Fitting a helical minibinder to the strands of an RHS repeat protein

How can a bundle of helices grip a surface made largely of β-strands? The site on this RHS repeat protein from Alphaproteobacteria mixes greasy and aromatic side chains with positive charges and exposed backbone. A binder has to cover the nonpolar parts while compensating any polar group it takes away from water.

The target, possibly a single domain of the full protein: MANKRITDLQAKTLPYAGGEVGVVDDGTTTYRADLRYWGLANAAMTYNPDGTMATLTKAGRTTTFTYTDGVLTGTSDGAVSRTFGYDGSGRMTSVTVS

The 75-residue starting binder: SKEADAGIARLEEMRKKGKDKYMAATAINIFGGLAKQSPVLAREFLEKLEKKGEKDPNLKLIFQVIKMPYDILFN

Structure prediction before any mutation:
């Protein structure tokens, strides 16, 4: 029986229609995995007393959201910080990365 | 789903009521609430927000705010 490698497979053309699957292996069993569920499976969130989100944590990285009077002013994950600017009508108009 | 559609509609309603400055904080909370129910709902909300942002610079920036933690989740 000839071995099949992932590079032997035909590449699927974008865009994906949905329902596409990937392969996962845990060292014992190979499973099919629905690619639509790859996203947020291990995220944890915390909230400020006023109900706004304070942190989002995934894979050991925590993003902290900062607010002034209920208005989002920044995010930080320890490596990248962002500050958000607003115009006189209150619309977000800029993101400054530091 | 109707949950993701409702999230988008709430953001659009806030803009019509002149509450633009709270939209990013609200979008983050909508995302968090949907993520607690199902990762699929949270992803659908982000996808719909991304599509709306193609023609709306303010929604595009709001999408970018949420996209960073979302990109971490599937990189």
């Amino acid at each position: 029986m000839a071995n099949k490698r992932i590079t032997d497979l035909q590449a699927k053309t974008l865009p994906y229609a949905g329902g596409e699957v990937g392969v996962v292996d845990d060292g014992t069993t190979t499973y099919r995995a629905d690619l639509r569920y790859w996203g947020l499976a291990n995220a944890a969130m915390t909230y400020n007393p006023d109900g706004t989100m304070a942190t989002l944590t995934k894979a050991g990285r925590t993003t902290t959201f900062t607010y002034t009077d209920g208005v989002l002013t920044g995010t930080s994950d320890g490596a990248v910080s962002r500050t958000f600017g607003y115009d006189g009508s209150g619309r977000m108009t800029s993101v400054t990365v530091s | 789903s109707k949950e993701a559609d409702a999230g988008i509609a709430r953001l659009e309603e806030m803009r019509k009521k002149g509450k633009d400055k709270y939209m990013a904080a609200t979008a983050i909370n909508i995302f968090g609430g949907l993520a607690k129910q199902s990762p699929v709902l949270a992803r659908e909300f982000l996808e719909k927000l991304e599509k709306k942002g193609e023609k709306d610079p303010n929604l595009k920036l709001i999408f970018q705010v949420i996209k960073m933690p979302y990109d971490i989740l599937f990189n």

Every structure here is computed, and every gain, loss or tie is likewise an estimate with no measurement behind it. All swaps are in the binder, and each mutant is built from and compared with the running best, initially the starting design.

1. What does p.Gly32Val do? Binder Gly32, in helix 2, only grazes target Met45, Tyr47 and Met53. Result: the swap is predicted to stabilize the complex, and this mutant becomes the running best. Valine packs against both methionines, probably filling space that glycine leaves empty. The pose also shifts, bringing binder Ile62 onto target Met92 and binder Arg15 near target Arg91.

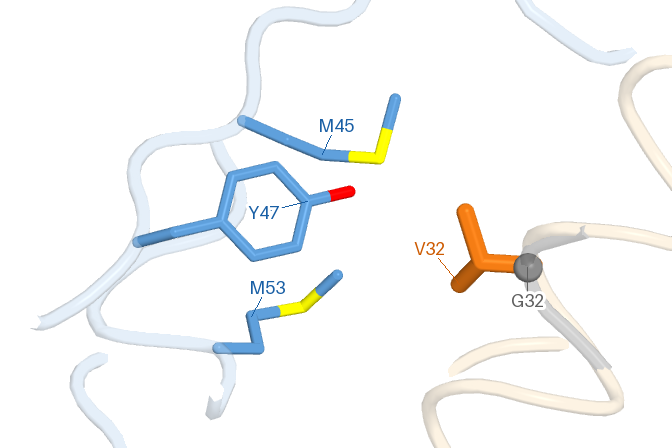
The p.Gly32Val swap beside target Met45, Tyr47 and Met53, with the old binder laid onto the new pose, the old side chain gray, the new one orange and target residues blue. Here and below, any dashes link polar atoms that lie close in one sampled model; some don't hold up in repeat predictions, and the text doesn't count them.

2. How does the charge reversal p.Arg15Glu fare? Binder Arg15, in helix 1, lies close to the like charge of target Arg91. Result: it is expected to hurt. Glutamate finds no lasting partner, and binder Ile62 loses target Met92. Binder Asp20 already pairs with Arg91, so a second acid nearby may bring more repulsion than attraction.

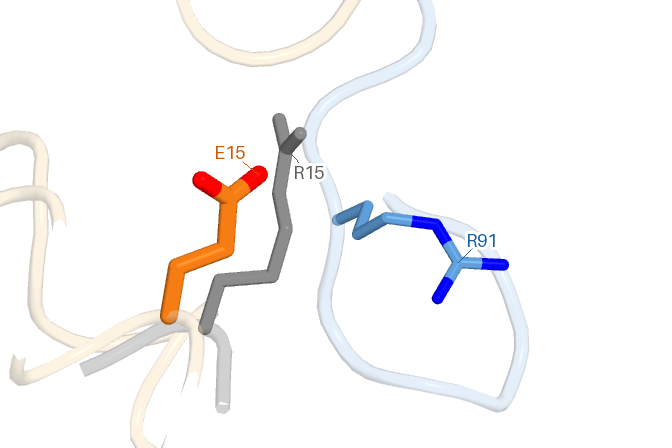
The p.Arg15Glu swap with target Arg91.

3. What follows from p.Ile62Met? Binder Ile62, in helix 4, rests on target Met92. Result: the swap is predicted to be neutral, and isoleucine stays. Methionine keeps the same contact, suggesting that either a branched or a flexible nonpolar chain of this size will serve.

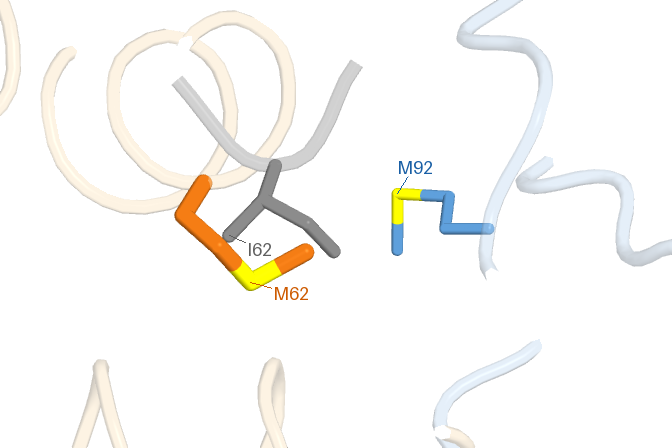
The p.Ile62Met swap with target Met92.

4. What about p.Arg15Lys, which changes the side chain near target Arg91 but keeps its charge? Result: no real change is expected, so the running best stands. Lysine makes no consistent target contact, and binder Asp20 loses its salt bridge to Arg91. Losing a repulsion and an attraction together may roughly cancel out.

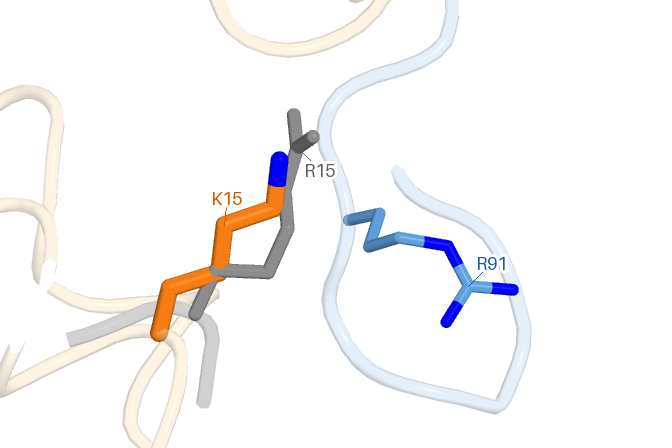
The p.Arg15Lys swap with target Arg91.

5. How does the complex respond to p.Asp20Lys? Binder Asp20, in helix 2, lies against target Arg91 and forms a salt bridge with it. Result: this mutant is expected to be a far weaker binder. It has no reliable modelled pose, so its contacts are unknown. A positive charge placed right beside the arginine is a plausible cause.

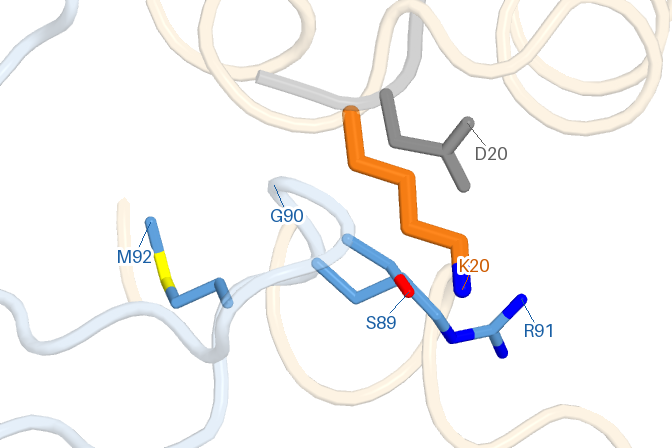
The p.Asp20Lys mutant laid onto the earlier design's pose, beside target Ser89, Gly90, Arg91 and Met92.

6. What is the joint effect of p.Lys21Arg/p.Lys36Glu/p.Met68Leu? In helix 2, binder Lys21 touches target Val71 and Gly90, with a backbone-to-backbone hydrogen bond to the latter, and binder Lys36 touches target Leu40. Binder Met68, in helix 4, spans target Thr63, Phe65, Thr75 and Arg82. Result: the set is predicted to be neutral and is not kept. The new arginine and glutamate preserve the old contacts, while the leucine retains only Thr75. Binder Pro39 gains target Trp38. Small gains and losses could be masking each other.

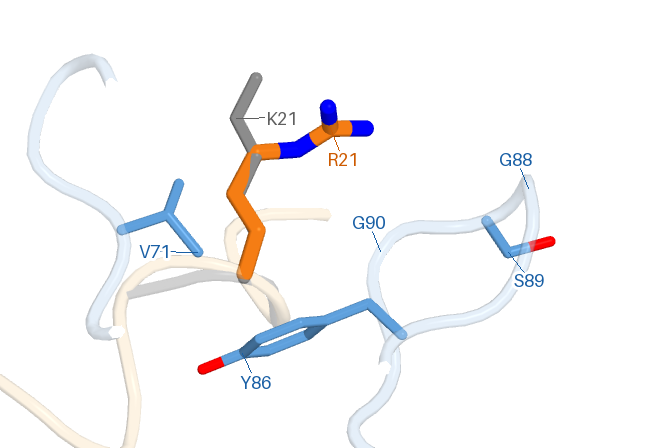
The p.Lys21Arg swap with target Val71, Tyr86 and Gly90.

7. What happens with p.Phe74Met? Binder Phe74, near the end of helix 4, sits on target Gly39. Result: a large destabilization of the complex is predicted. Methionine hardly reaches the glycine, and the binder's Asp20 salt bridge and Ile62 contact disappear, despite gains at its Ala35 and Lys36. A flat ring probably covers the backbone exposed at a glycine better than a flexible chain does.

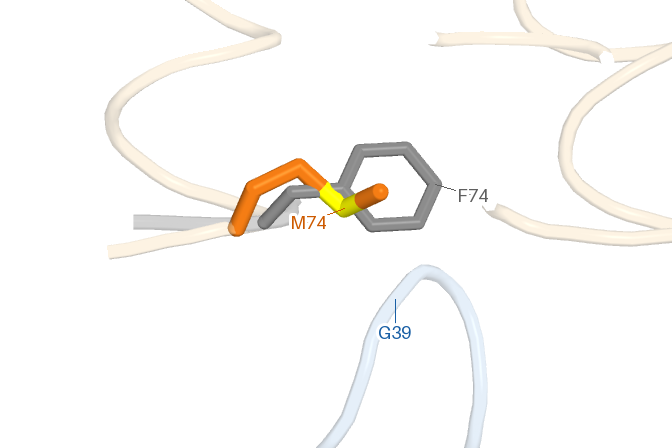
The p.Phe74Met swap with target Gly39.

8. Where does p.Asn58Ile lead? Binder Asn58, in helix 4, leans on target Arg91 and hydrogen-bonds to the backbone of target Met92. Result: the swap is predicted to be strongly deleterious. No trustworthy pose emerges. Isoleucine's side chain cannot make that hydrogen bond, which suggests that the amide helps anchor the binder to the strand edge.

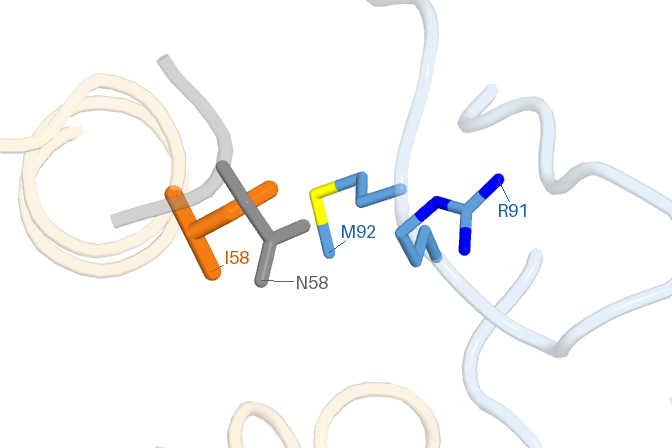
The p.Asn58Ile swap with target Arg91 and Met92.

9. What does a larger side chain do in p.Leu61Tyr? Binder Leu61, in helix 4, covers target Met92 and Thr93. Result: it is expected to hurt badly. Tyrosine keeps both, extends to target Ser94 and Val95, and hydrogen-bonds to the Thr93 backbone. However, binder Ile62 loses target Met92 and binder Ile72 loses target Lys58. The ring may disturb how the helix sits, though the contacts alone do not explain so large a drop.

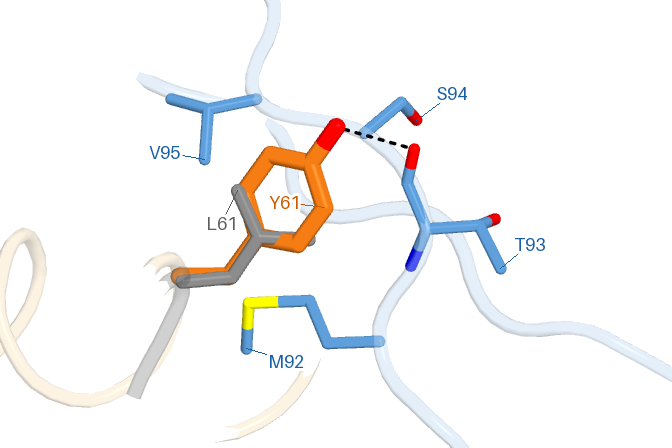
The p.Leu61Tyr swap with target Met92, Thr93, Ser94 and Val95.

10. How does p.Val32Ala/p.Leu73Gln/p.Phe74Tyr compare? Binder Val32 touches target Met45 and Met53, and binder Phe74 touches target Gly39. Binder Leu73 packs against target Gly39, Leu40 and Leu56, with a backbone hydrogen bond to target Lys58. Result: a weaker binder is expected. In a shifted pose, alanine keeps only Met45, glutamine just brushes target Leu35, and tyrosine moves to target Tyr16, Leu35 and Arg36. Lost nonpolar packing is a likely cause, but no single swap can be blamed.

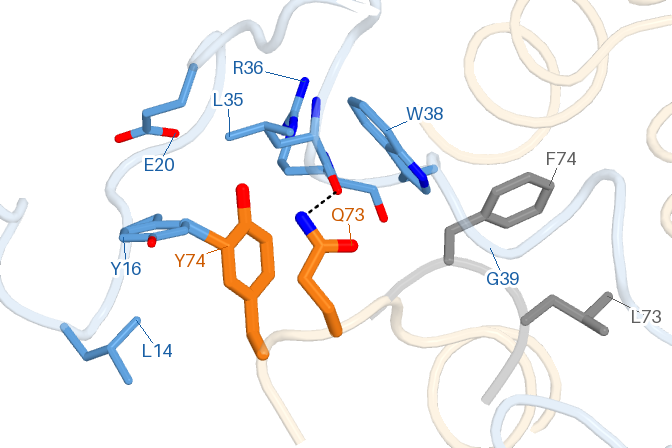
The p.Leu73Gln/p.Phe74Tyr swaps near target Tyr16, Leu35, Arg36 and Gly39, with the old binder laid onto the new pose.

11. What comes of p.Met68Asp? Binder Met68 lies across target Thr63, Phe65, Thr75 and Arg82. Result: the swap is predicted to destabilize the complex. Aspartate forms a salt bridge with Arg82 but gives up the rest of the patch, and the pose shifts. An ion pair, which must compete with water, apparently does not repay the lost packing.

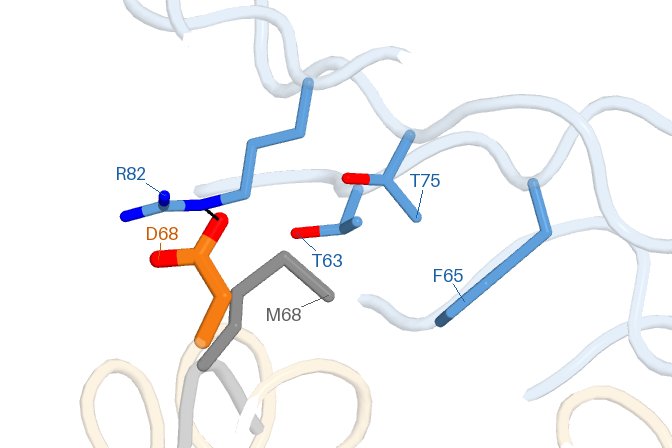
The p.Met68Asp swap with target Thr63, Phe65, Thr75 and Arg82.

12. What does p.Asp20Ala do at the position where binder Asp20 packs against and salt-bridges with target Arg91? Result: it is predicted to be beneficial, and the running best now carries both Val32 and Ala20. Alanine still touches Arg91, with no other contact changes noted. It suits a helix and costs less to remove from water, which may outweigh the lost salt bridge. Lysine's outcome in mutant 5 therefore more likely reflects its own charge or bulk than the absence of aspartate.

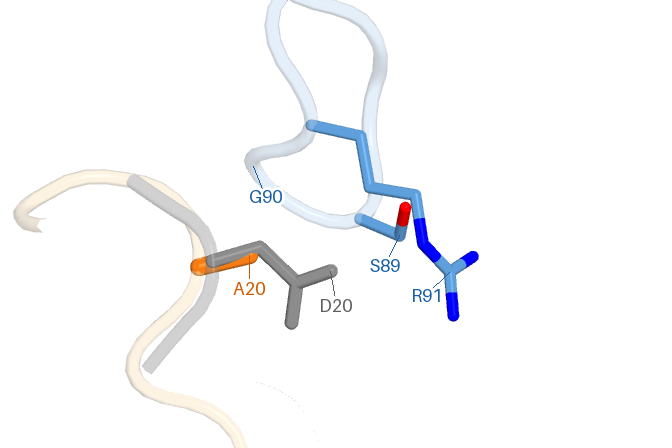
The p.Asp20Ala swap with target Ser89, Gly90 and Arg91.

13. How does p.Arg15Glu behave alongside binder Ala20? Binder Arg15 now touches target Arg91 as well as sharing its charge. Result: this time the swap is predicted to be neutral, and it is not carried forward. Both the new glutamate and binder Asp56 form salt bridges with Arg91. The departure of Asp20 may explain the difference from mutant 2, but the new ion pairs bring no net predicted gain.

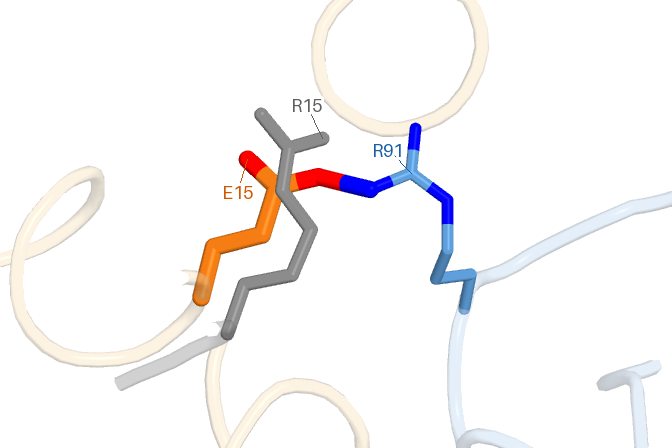
The p.Arg15Glu swap with target Arg91.

14. And p.Met68Asp in this background, where binder Met68 still covers target Thr63, Phe65, Thr75 and Arg82? Result: it is predicted to be severely deleterious. Aspartate again keeps only Arg82, through packing and a salt bridge, while target Leu56 trades binder Leu73 for binder Tyr70. Both backgrounds suggest that a short acid is a poor match for this partly aromatic patch.

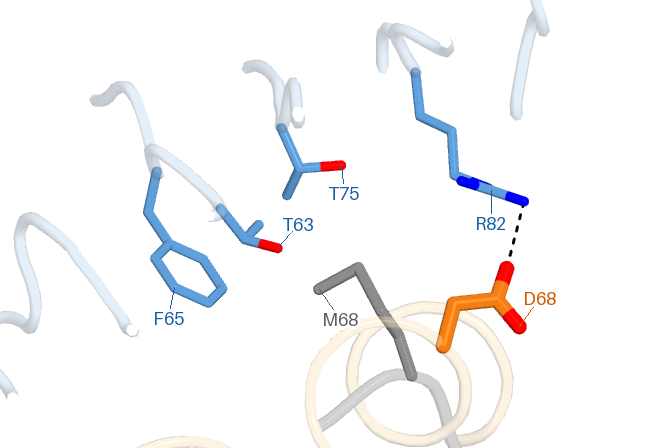
The p.Met68Asp swap with target Thr63, Phe65, Thr75 and Arg82.

15. What does p.Ala35Ser/p.Leu41Phe/p.Phe74Gln bring? Binder Ala35, in helix 2, touches target Leu40, while binder Leu41, in helix 3, has no regular target partner. Binder Phe74 rests on target Trp38 and Gly39. Result: the mutant is expected to be a much weaker binder. Serine keeps Leu40, but neither the new phenylalanine nor the glutamine holds a target contact, and binder Met68 loses target Phe65 and Thr75. Mutant 7 makes the missing ring at position 74 a suspect, although the other swaps may contribute.

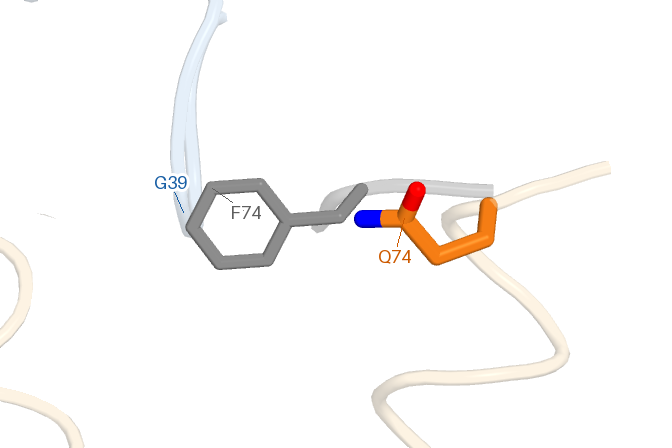
The p.Phe74Gln swap near target Gly39, with the old binder laid onto the new pose.

16. What difference does one more carbon make in p.Val65Ile? Binder Val65, in helix 4, nestles against target Phe84 and Met92. Result: the swap is expected to hurt. Isoleucine keeps both and adds target Leu72, but binder Met68 loses target Phe65 and binder Ile72 loses target Lys58. The extra bulk may lift the later turns of the helix away from the target.

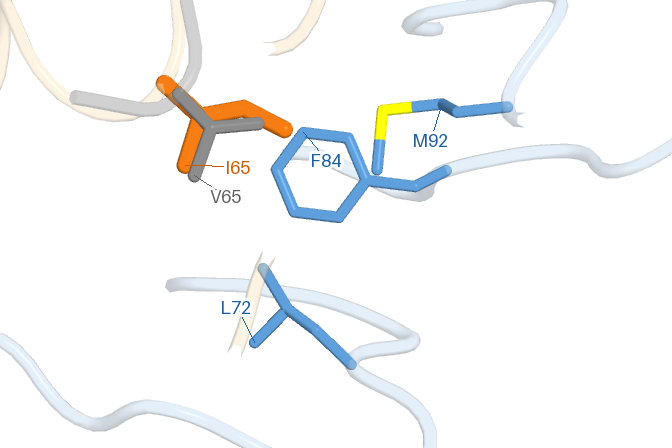
The p.Val65Ile swap with target Leu72, Phe84 and Met92.

17. What happens when p.Ile62Ala shortens the binder side chain that touches target Met92? Result: the complex is predicted to be greatly destabilized. Alanine makes no lasting target contact, binder Ala20 and Asn58 stop packing against target Arg91, and binder Leu61 loses target Thr93. Since methionine is tolerated here, nonpolar bulk seems to matter, perhaps by supporting the neighbors too.

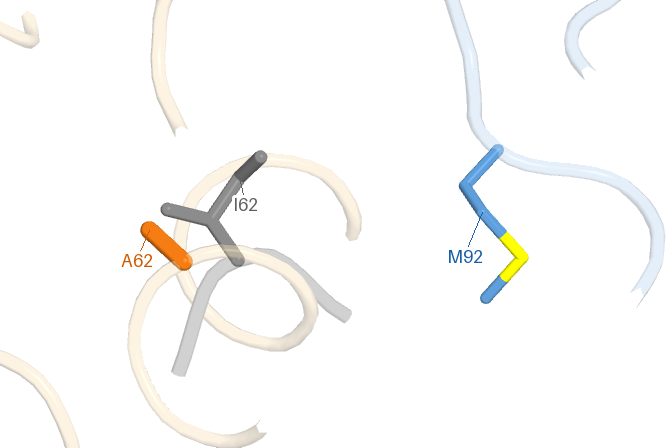
The p.Ile62Ala swap with target Met92.

18. How does p.Ile8Leu/p.Gly53Ala/p.Pro69Ile turn out? Binder Ile8, in helix 1, and Gly53, in helix 3, make no regular target contact. Binder Pro69, in helix 4, only skims target Leu56. Result: the combination is predicted to stabilize the complex, and all three swaps join the running best. The new isoleucine packs against target Phe65, while the leucine and alanine stay off the target. Binder Lys36 gains a hydrogen bond to target Tyr47, binder Leu61 reaches target Val95, and binder Val65 trades target Met92 for Leu72. Replacing glycine and proline may also firm up the helices, but the credit cannot be divided.

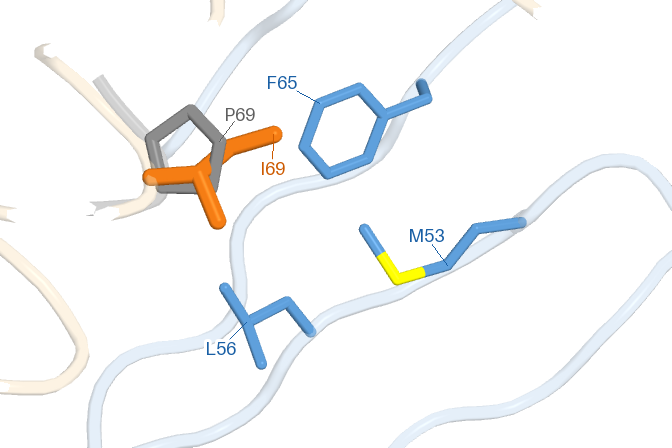
The p.Pro69Ile swap with target Met53, Leu56 and Phe65.

19. What is the effect of p.Arg15Met/p.Lys21Leu/p.Asn58Lys? Binder Arg15 now scarcely meets target Arg91, and binder Lys21 touches target Val71 and Gly90. Binder Asn58 lies against Arg91 and hydrogen-bonds to the target Met92 backbone. Result: the set is predicted to be deleterious and is dropped. Methionine has no steady partner, while leucine keeps the backbone bond to Gly90 and adds target Tyr86. The new lysine loses the Met92 bond and brings a positive charge next to Arg91. That fits mutant 8, though the swaps are not tested separately.

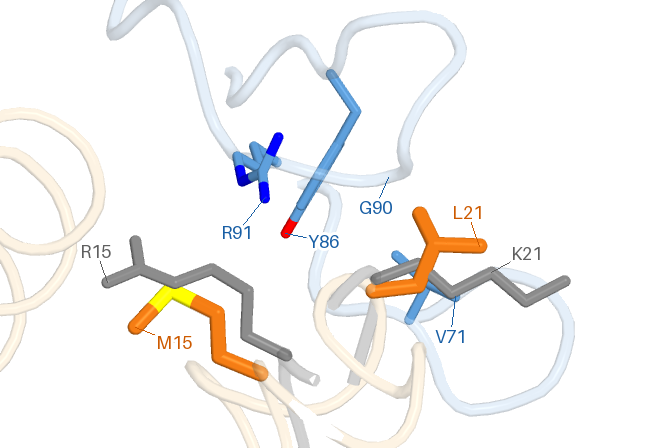
The p.Arg15Met/p.Lys21Leu swaps with target Val71, Tyr86, Gly90 and Arg91.

The best design overall is mutant 18, carrying p.Ile8Leu/p.Asp20Ala/p.Gly32Val/p.Gly53Ala/p.Pro69Ile. Its interface is modelled with confidence, and it is expected to be a far stronger binder than the starting design.

Its sequence: SKEADAGLARLEEMRKKGKAKYMAATAINIFVGLAKQSPVLAREFLEKLEKKAEKDPNLKLIFQVIKMIYDILFN

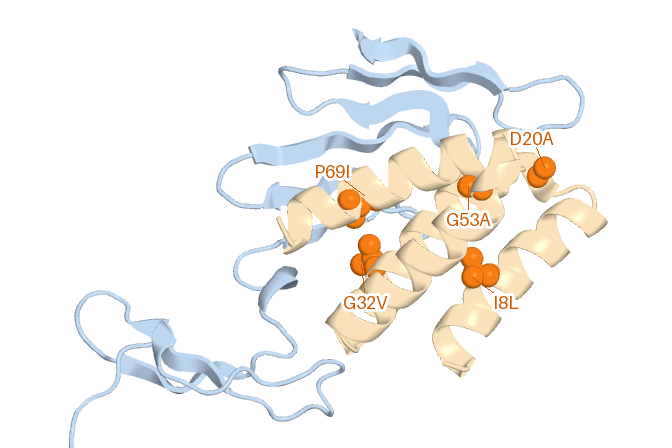
The whole final complex, with the target pale blue, the binder pale orange and the side chains that differ from the start shown as orange spheres.

What does this target want from a binder? The predictions favor closely fitted nonpolar side chains along helices 2 and 4. In helix 2, binder Ile28 covers target Met53, Phe65 and Leu72, and valine is preferred to glycine at position 32, beside Met53. In helix 4, they favor leucine at 61, valine at 65, a long uncharged chain at 68 and phenylalanine at 74, over target Gly39. Position 62 needs isoleucine or methionine bulk, even though it has no steady target contact in the final model. Binder Ile69, Ile72 and Leu73 extend the packing across target Phe65, Leu56 and Leu40, though none is tested alone.

Among polar contacts, the predictions favor keeping binder Asn58 bonded to the target Met92 backbone. Binder Lys21 and Asn29 also hydrogen-bond to target backbone, at Gly90 and Gly51. Beside target Arg91, a small neutral residue does best at binder position 20.

The predictions argue against lysine at binder position 20, aspartate at 68, alanine at 62, and the larger tyrosine at 61 or isoleucine at 65. None of the new salt bridges to the target's arginines improves the computed outcome, and added contacts at one position can come at the expense of packing further along the helix.